# Shaping a minibinder against a Uma2 family endonuclease

A tryptophan sat at the heart of the site, where a target strand met a patch of hydrophobic side chains. The target was a Uma2 family endonuclease from Pseudomonadota, and its partner was a 73-residue minibinder. All structures and binding effects described here were computed, not measured.

Target sequence: MTNVLILPPDWVCEILSPSTAQKDRVVKLPIYARYGVPFVWIVDPLAQTLEAFELQQGRWTLIATLKDDDAVAVPPFDAVTFSLADLWS

Starting binder: MNIKEKLLKIIIKILEALGVPKVKIYTIEIDGEEYTVIAVTLKDSKRLAGKKTIKSDDPEVEDGKVILFIGVN

In silico complex, binder last:
Amino acid sequence: MTNVLILPPDWVCEILSPSTAQKDRVVKLPIYARYGVPFVWIVDPLAQTLEAFELQQGRWTLIATLKDDDAVAVPPFDAVTFSLADLWS
Amino acid sequence: MNIKEKLLKIIIKILEALGVPKVKIYTIEIDGEEYTVIAVTLKDSKRLAGKKTIKSDDPEVEDGKVILFIGVN
Repeated sequence: MTNVLILPPDWVCEILSPSTAQKDRVVKLPIYARYGVPFVWIVDPLAQTLEAFELQQGRWTLIATLKDDDAVAVPPFDAVTFSLADLWS
Repeated sequence: MNIKEKLLKIIIKILEALGVPKVKIYTIEIDGEEYTVIAVTLKDSKRLAGKKTIKSDDPEVEDGKVILFIGVN
């Protein structure tokens, strides 16, 4: 941990809970944009959804909305496909 | 396994498939929230992340490093 320079993350995944779902989008996405995080995934286990955002010129673009057992091939991990169902089982 | 652990295993498998077998996994706290961090060192971090992020003061430390956060509320 010592000597590790603090870099903005290249990808953040927020896994929602029922009590905090709206705060993760409303509070955290602007913070991640300020730090220049290029990719964010928001995973909602209750809704069984994955939303993927890409930072484009300071704005979040929703580049994918996946649900249930959809195949996931979404940046930054779009070179490999996995089933979203692997998260819910 | 909870969803964070399942996602972590999936991401590690993806990194292995991309030829990145060596990762460091640790926990940090940001503003009272715990994050699991996956730190990788590779020359192809730009391709994986789609965009390279470089700190101004020490580019050698930033090159080949990809920082991935998984947060749970």

The binder's third strand paired with the target backbone from D10 to I15, while its first helix covered target W11, F77, F82 and L87. Each mutant was made from the current lead, initially this starting binder.

## The paired strand and nearby loops

The substitution I67Y was predicted to favor binding. In the third strand, tyrosine kept the backbone hydrogen bonds to target D10 and the contact with target L7, but gave up target P9. Binder I54 gained contact with target D10, and binder N73 hydrogen-bonded to target E14, so the benefit may have been indirect. This mutant became the current lead.

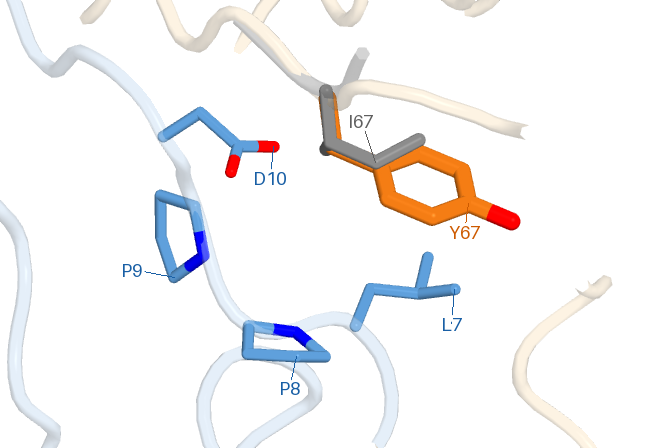
I67Y beside target L7, P8, P9 and D10, with the old side chain gray, the new one orange and target residues blue. Only one of the repeated predictions is pictured each time, with dashes for its possible hydrogen bonds; the text follows the consensus of the predictions, so the two can differ.

Introducing G71P lowered the predicted affinity. Glycine had formed backbone hydrogen bonds with target C13 and I15, whereas proline merely rested against C13 and E14. Proline lacks an amide hydrogen, which probably spoiled the strand pairing.

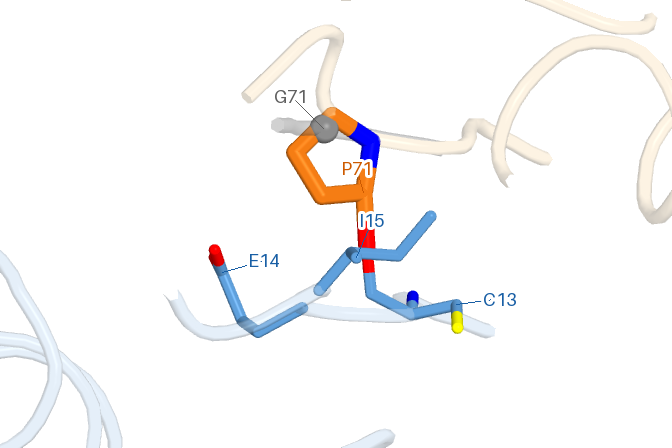
G71P beside target C13, E14 and I15.

With D31S and L68M present, the modelled hold loosened greatly. Loop residue 31 lost its faint contact with the target's N-terminus. In a shifted pose, strand residue 68 kept target F77 but exchanged W11 for D10 and P76. Leaving the tryptophan may have mattered, though neither substitution was tested alone.

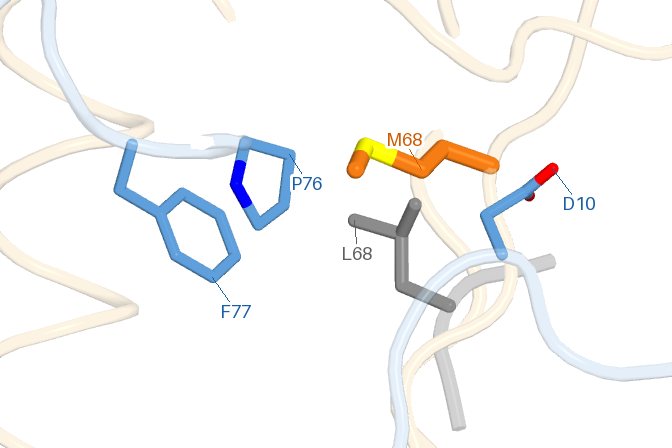
L68M near target D10, P76 and F77, with the old binder overlaid on the new pose.

The computed effect of V61L was strongly unfavorable. This loop valine had rested on target P8; leucine found no steady partner, and the pose shifted. The shorter, branched valine perhaps fitted the loop better.

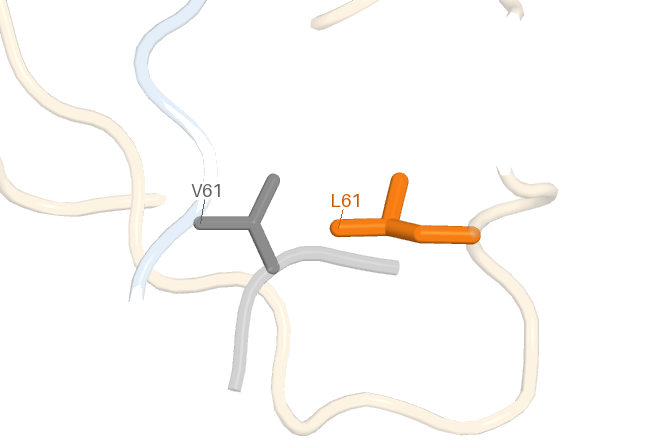
V61L, with the old binder overlaid on the new pose and no target residue near enough to draw.

## The helices and the rim

Introducing K6L and L48D sharply reduced the predicted affinity. In the binder's helices, K6 had lain against target L87 and hydrogen-bonded to the S89 backbone, while L48 had touched target F77. The mutant could not be placed reliably, so losing a hydrogen-bond donor and putting a charge beside phenylalanine remained only possible causes.

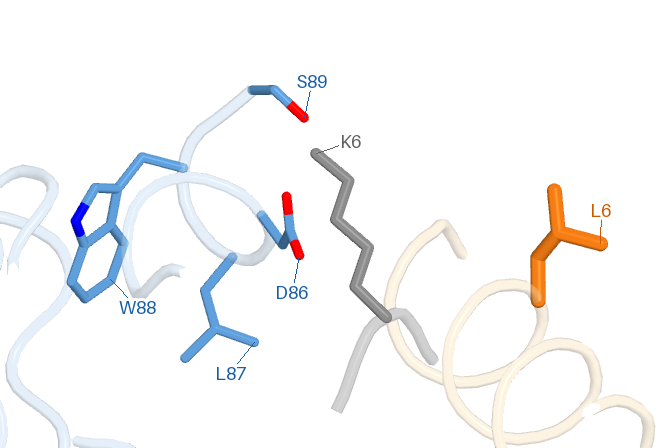
K6L near target D86, L87, W88 and S89, with the mutant overlaid on the earlier pose.

Once E29Q was present, the computed grip weakened. This first-strand glutamate had only grazed target N3, and glutamine made no lasting contact. Binder N73 lost hydrogen bonds to target D24 and K28, but the local contacts did not explain why.

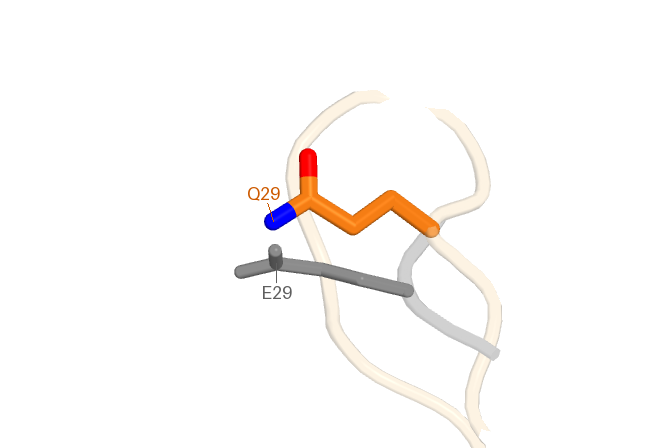
E29Q, with no target residue near enough to draw.

K6W was predicted to be highly unfavorable for binding. It removed the helix lysine that had reached target L87 and S89, and no trustworthy pose emerged. A bulky, rigid ring may have been a poor replacement for a flexible, charged chain near the target's C-terminus.

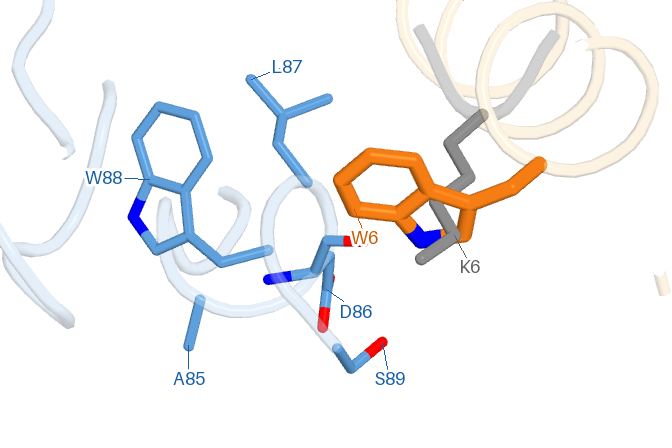
K6W near target A85 through S89, with the mutant overlaid on the earlier pose.

## The strands and the polar patch

Introducing V61E and G71P lowered the expected affinity. The pose shifted, binder residue 61 left target P8, and residue 71 lost its backbone bonds to target C13 and I15. Proline had already been unfavorable alone, but glutamate's share was unclear.

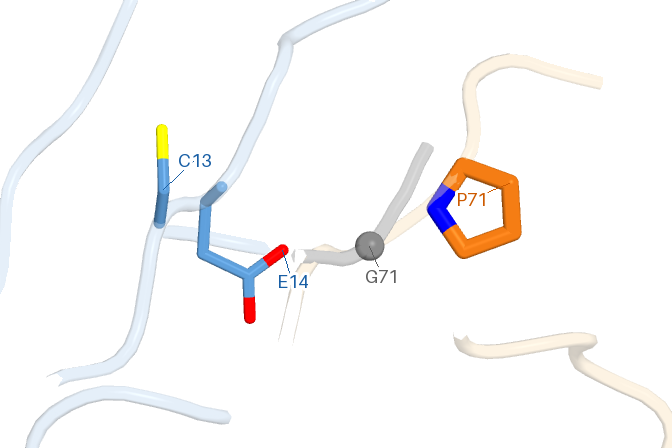
G71P in the double mutant, beside target C13 and E14.

With N73K in place, the modelled hold slackened markedly. The binder's terminal asparagine had hydrogen-bonded to target E14, I15, S17, D24 and K28. Lysine formed a salt bridge with E14 but sat near the positive K28, and its backbone paired with target C13 in a shifted pose. The salt bridge apparently could not replace a compact amide that both donates and accepts hydrogen bonds.

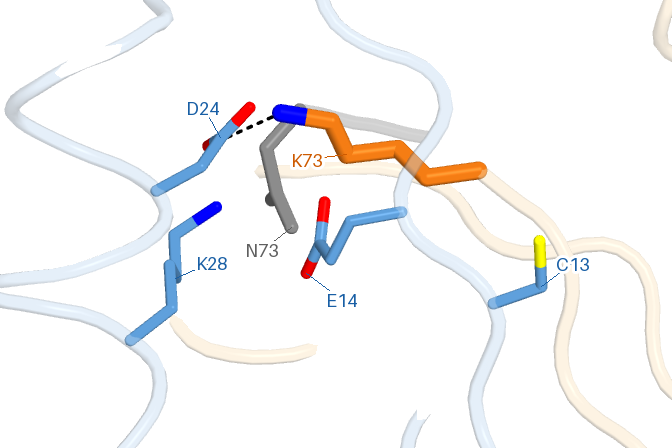
N73K near target C13, E14, D24 and K28, with the old binder overlaid on the new pose.

Together, Y67H and I70A had a strongly unfavorable predicted effect. Histidine lost target L7 and the backbone bonds to D10, while alanine still touched target W11. Binder G71 now paired with W11, suggesting that the strand had slipped, though neither substitution could be singled out.

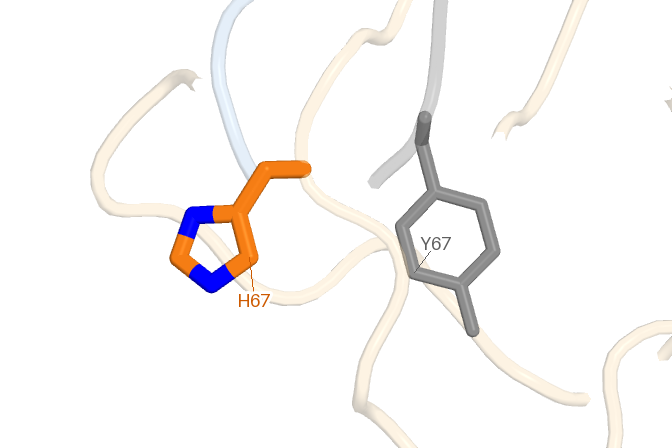
Y67H, with the old binder overlaid on the new pose and no target residue near enough to draw.

Introducing Y35D cut the computed affinity steeply. This second-strand tyrosine had hydrogen-bonded to target E14, K28 and Y32. In a different pose, aspartate formed a salt bridge with K28 but approached the target's negative D24. Shorter reach and charge repulsion plausibly outweighed the new attraction.

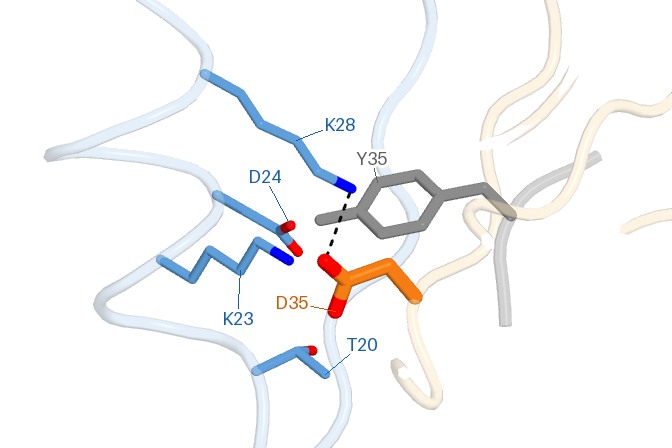
Y35D near target T20, K23, D24 and K28, with the old binder overlaid on the new pose.

## The hydrophobic face

When A17K and E29D were present, the predicted hold tightened. In the first helix, alanine had only brushed target V80, whereas lysine settled against it, presumably through its long hydrocarbon stem. Binder residue 29 traded a faint contact with target N3 for one with V4. Neither substitution was isolated, and both joined I67Y in the current lead.

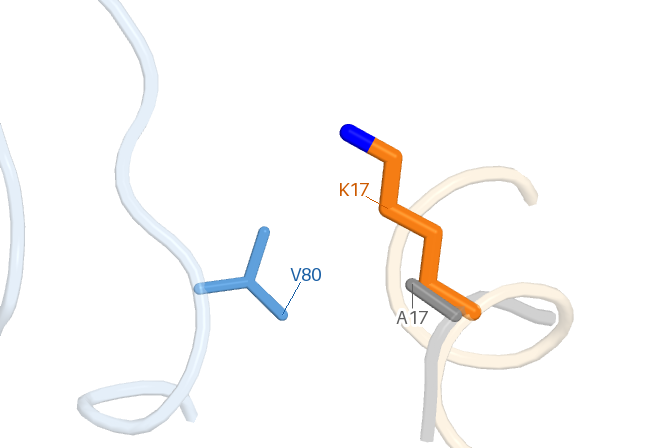
A17K beside target V80.

The pair K6R and F69M was computed to be roughly neutral for binding. Arginine kept target L87, hydrogen-bonded to its backbone and touched S89. Methionine preserved the strand's contacts with target P9 and V12 and its backbone bonds to W11 and C13. Both seemed to fill the old roles, and the current lead stayed unchanged.

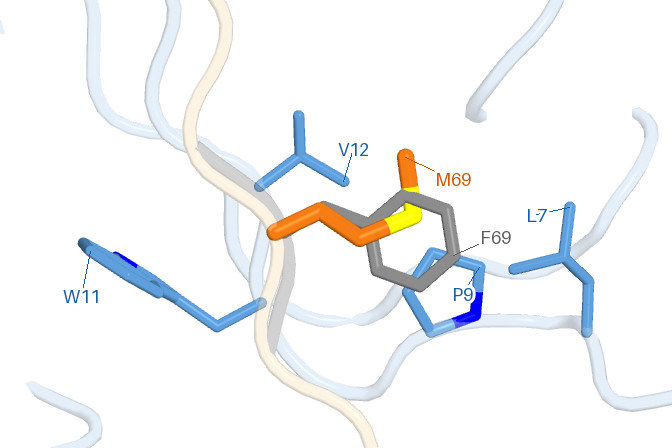
F69M beside target L7, P9, W11 and V12.

Introducing I70F reduced the modelled affinity. Like isoleucine, phenylalanine touched target W11, but the pose shifted and neighboring binder F69 lost target V12 and its backbone bond to C13. The larger ring probably disturbed the strand pairing.

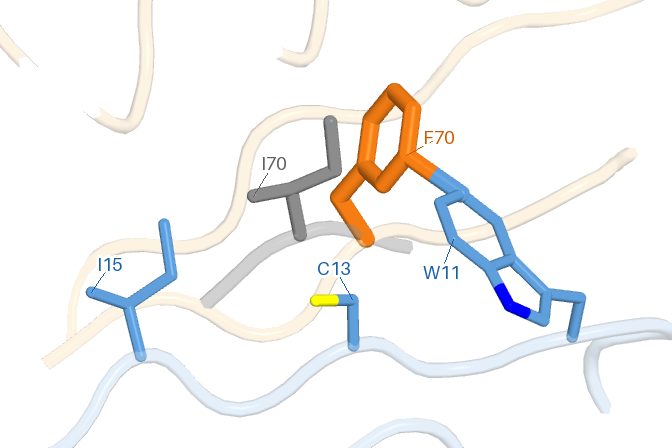
I70F beside target W11, C13 and I15.

With I3V in the first helix, the expected grip loosened. Valine retained target I15, P45 and W88, so the contacts did not explain the decline. The smaller side chain may have filled that space less completely.

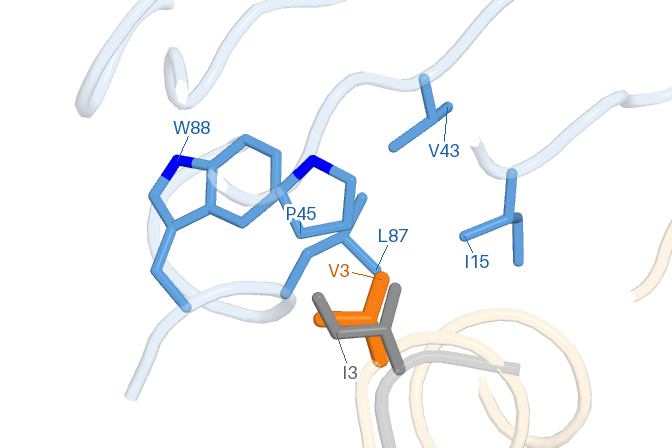
I3V among target I15, V43, P45, L87 and W88.

## The first strand and the center of the site

The predicted effect of I30K with T53M was unfavorable. First-strand residue 30 went from grazing target V4 to grazing target Y35, while loop residue 53 newly brushed target D10. The pose shifted, but such faint contacts offered no clear cause.

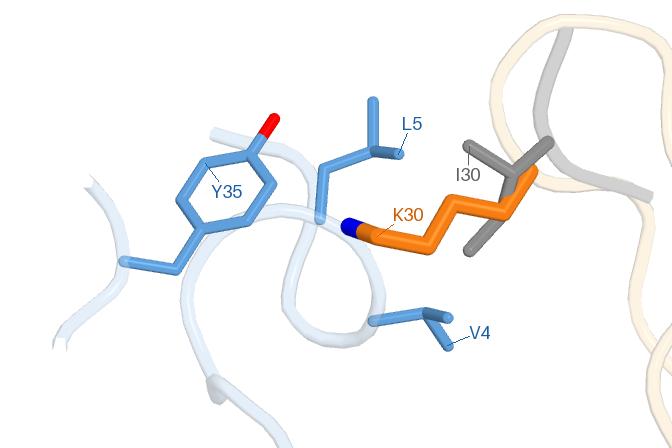
I30K near target V4, L5 and Y35.

Introducing Y26F lowered the computed affinity. This first-strand tyrosine had lightly touched target L7, whereas phenylalanine had no stable partner. The pose shifted and binder Y67 lost a backbone hydrogen bond to target D10, hinting at an indirect role for the missing hydroxyl.

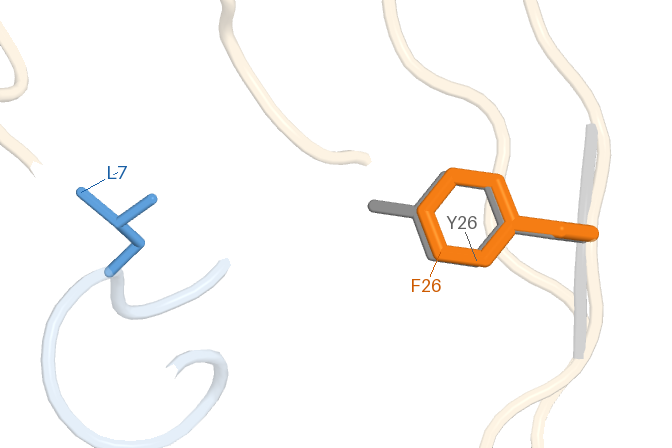
Y26F near target L7.

Once I28M and N73V were present, the modelled hold weakened greatly. Methionine gave the first strand new contacts with target V4 and L5. Valine lost asparagine's hydrogen bonds to target E14, I15, S17, T20 and K28, pairing instead with C13 in a shifted pose. The resemblance to N73K pointed toward the lost polar network, although methionine could have contributed.

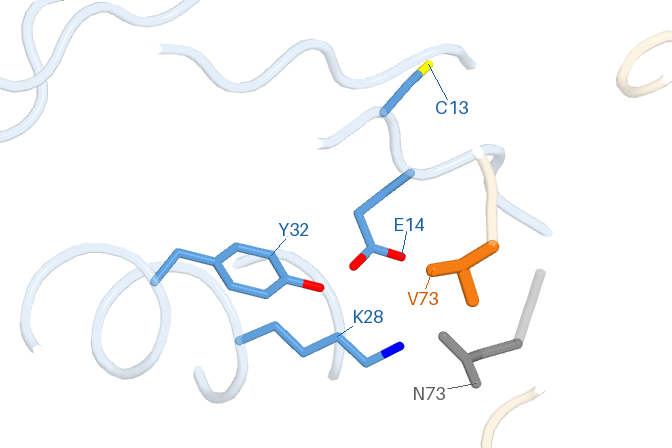
N73V near target C13, E14, K28 and Y32, with the old binder overlaid on the new pose.

The binder substitution L7F was predicted to be very unfavorable. This helix leucine had nestled against target C13 and L87, and phenylalanine additionally reached W11, I15 and W41. However, the pose shifted, and the paired strand lost hydrogen bonds to target D10 and S17. Extra bulk at the center probably displaced both ends.

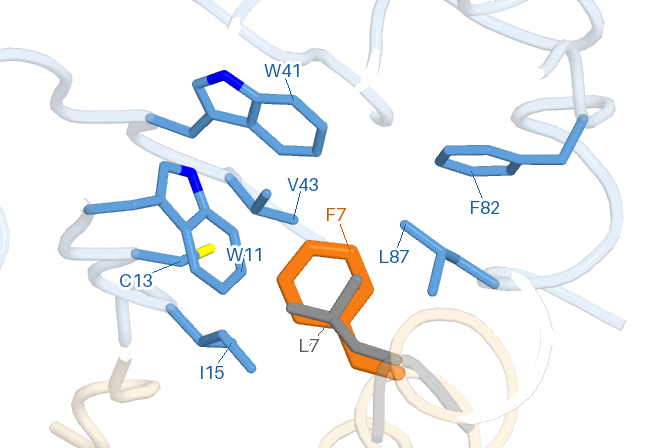
Binder L7F among target W11, C13, I15, W41, V43, F82 and L87.

## The whole interface

The best design carried I67Y, A17K and E29D. It was predicted to bind better than the starting binder, with a confidently modelled interface.

Final binder: MNIKEKLLKIIIKILEKLGVPKVKIYTIDIDGEEYTVIAVTLKDSKRLAGKKTIKSDDPEVEDGKVYLFIGVN

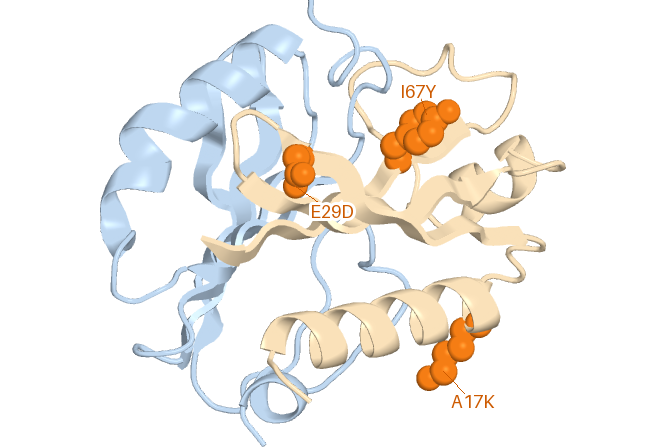
The final complex, with the target pale blue, the binder pale orange and the side chains from I67Y, A17K and E29D as orange spheres.

The predictions favored a binder strand paired in register along target D10 to S17. It worked best with tyrosine at binder position 67, leucine at 68 and isoleucine at 70 against target W11, and glycine at 71. Methionine at 69 was tolerated alongside arginine at 6. At the polar patch around target E14 and K28, the preferred partners were neutral hydrogen-bonding side chains, binder Y35 and N73.

On the first helix, the favored design covered the hydrophobic face with aliphatic I3, L7, I10, I11 and I14, flanked by long, positively charged side chains at 6 and 17, the latter tested only with D29. The predictions argued against proline in the paired strand, larger rings at binder positions 6, 7 and 70, a smaller residue at 3, and trading a hydrogen-bond network for a salt bridge. They also favored keeping binder Y26 and V61, where even conservative substitutions shifted the pose.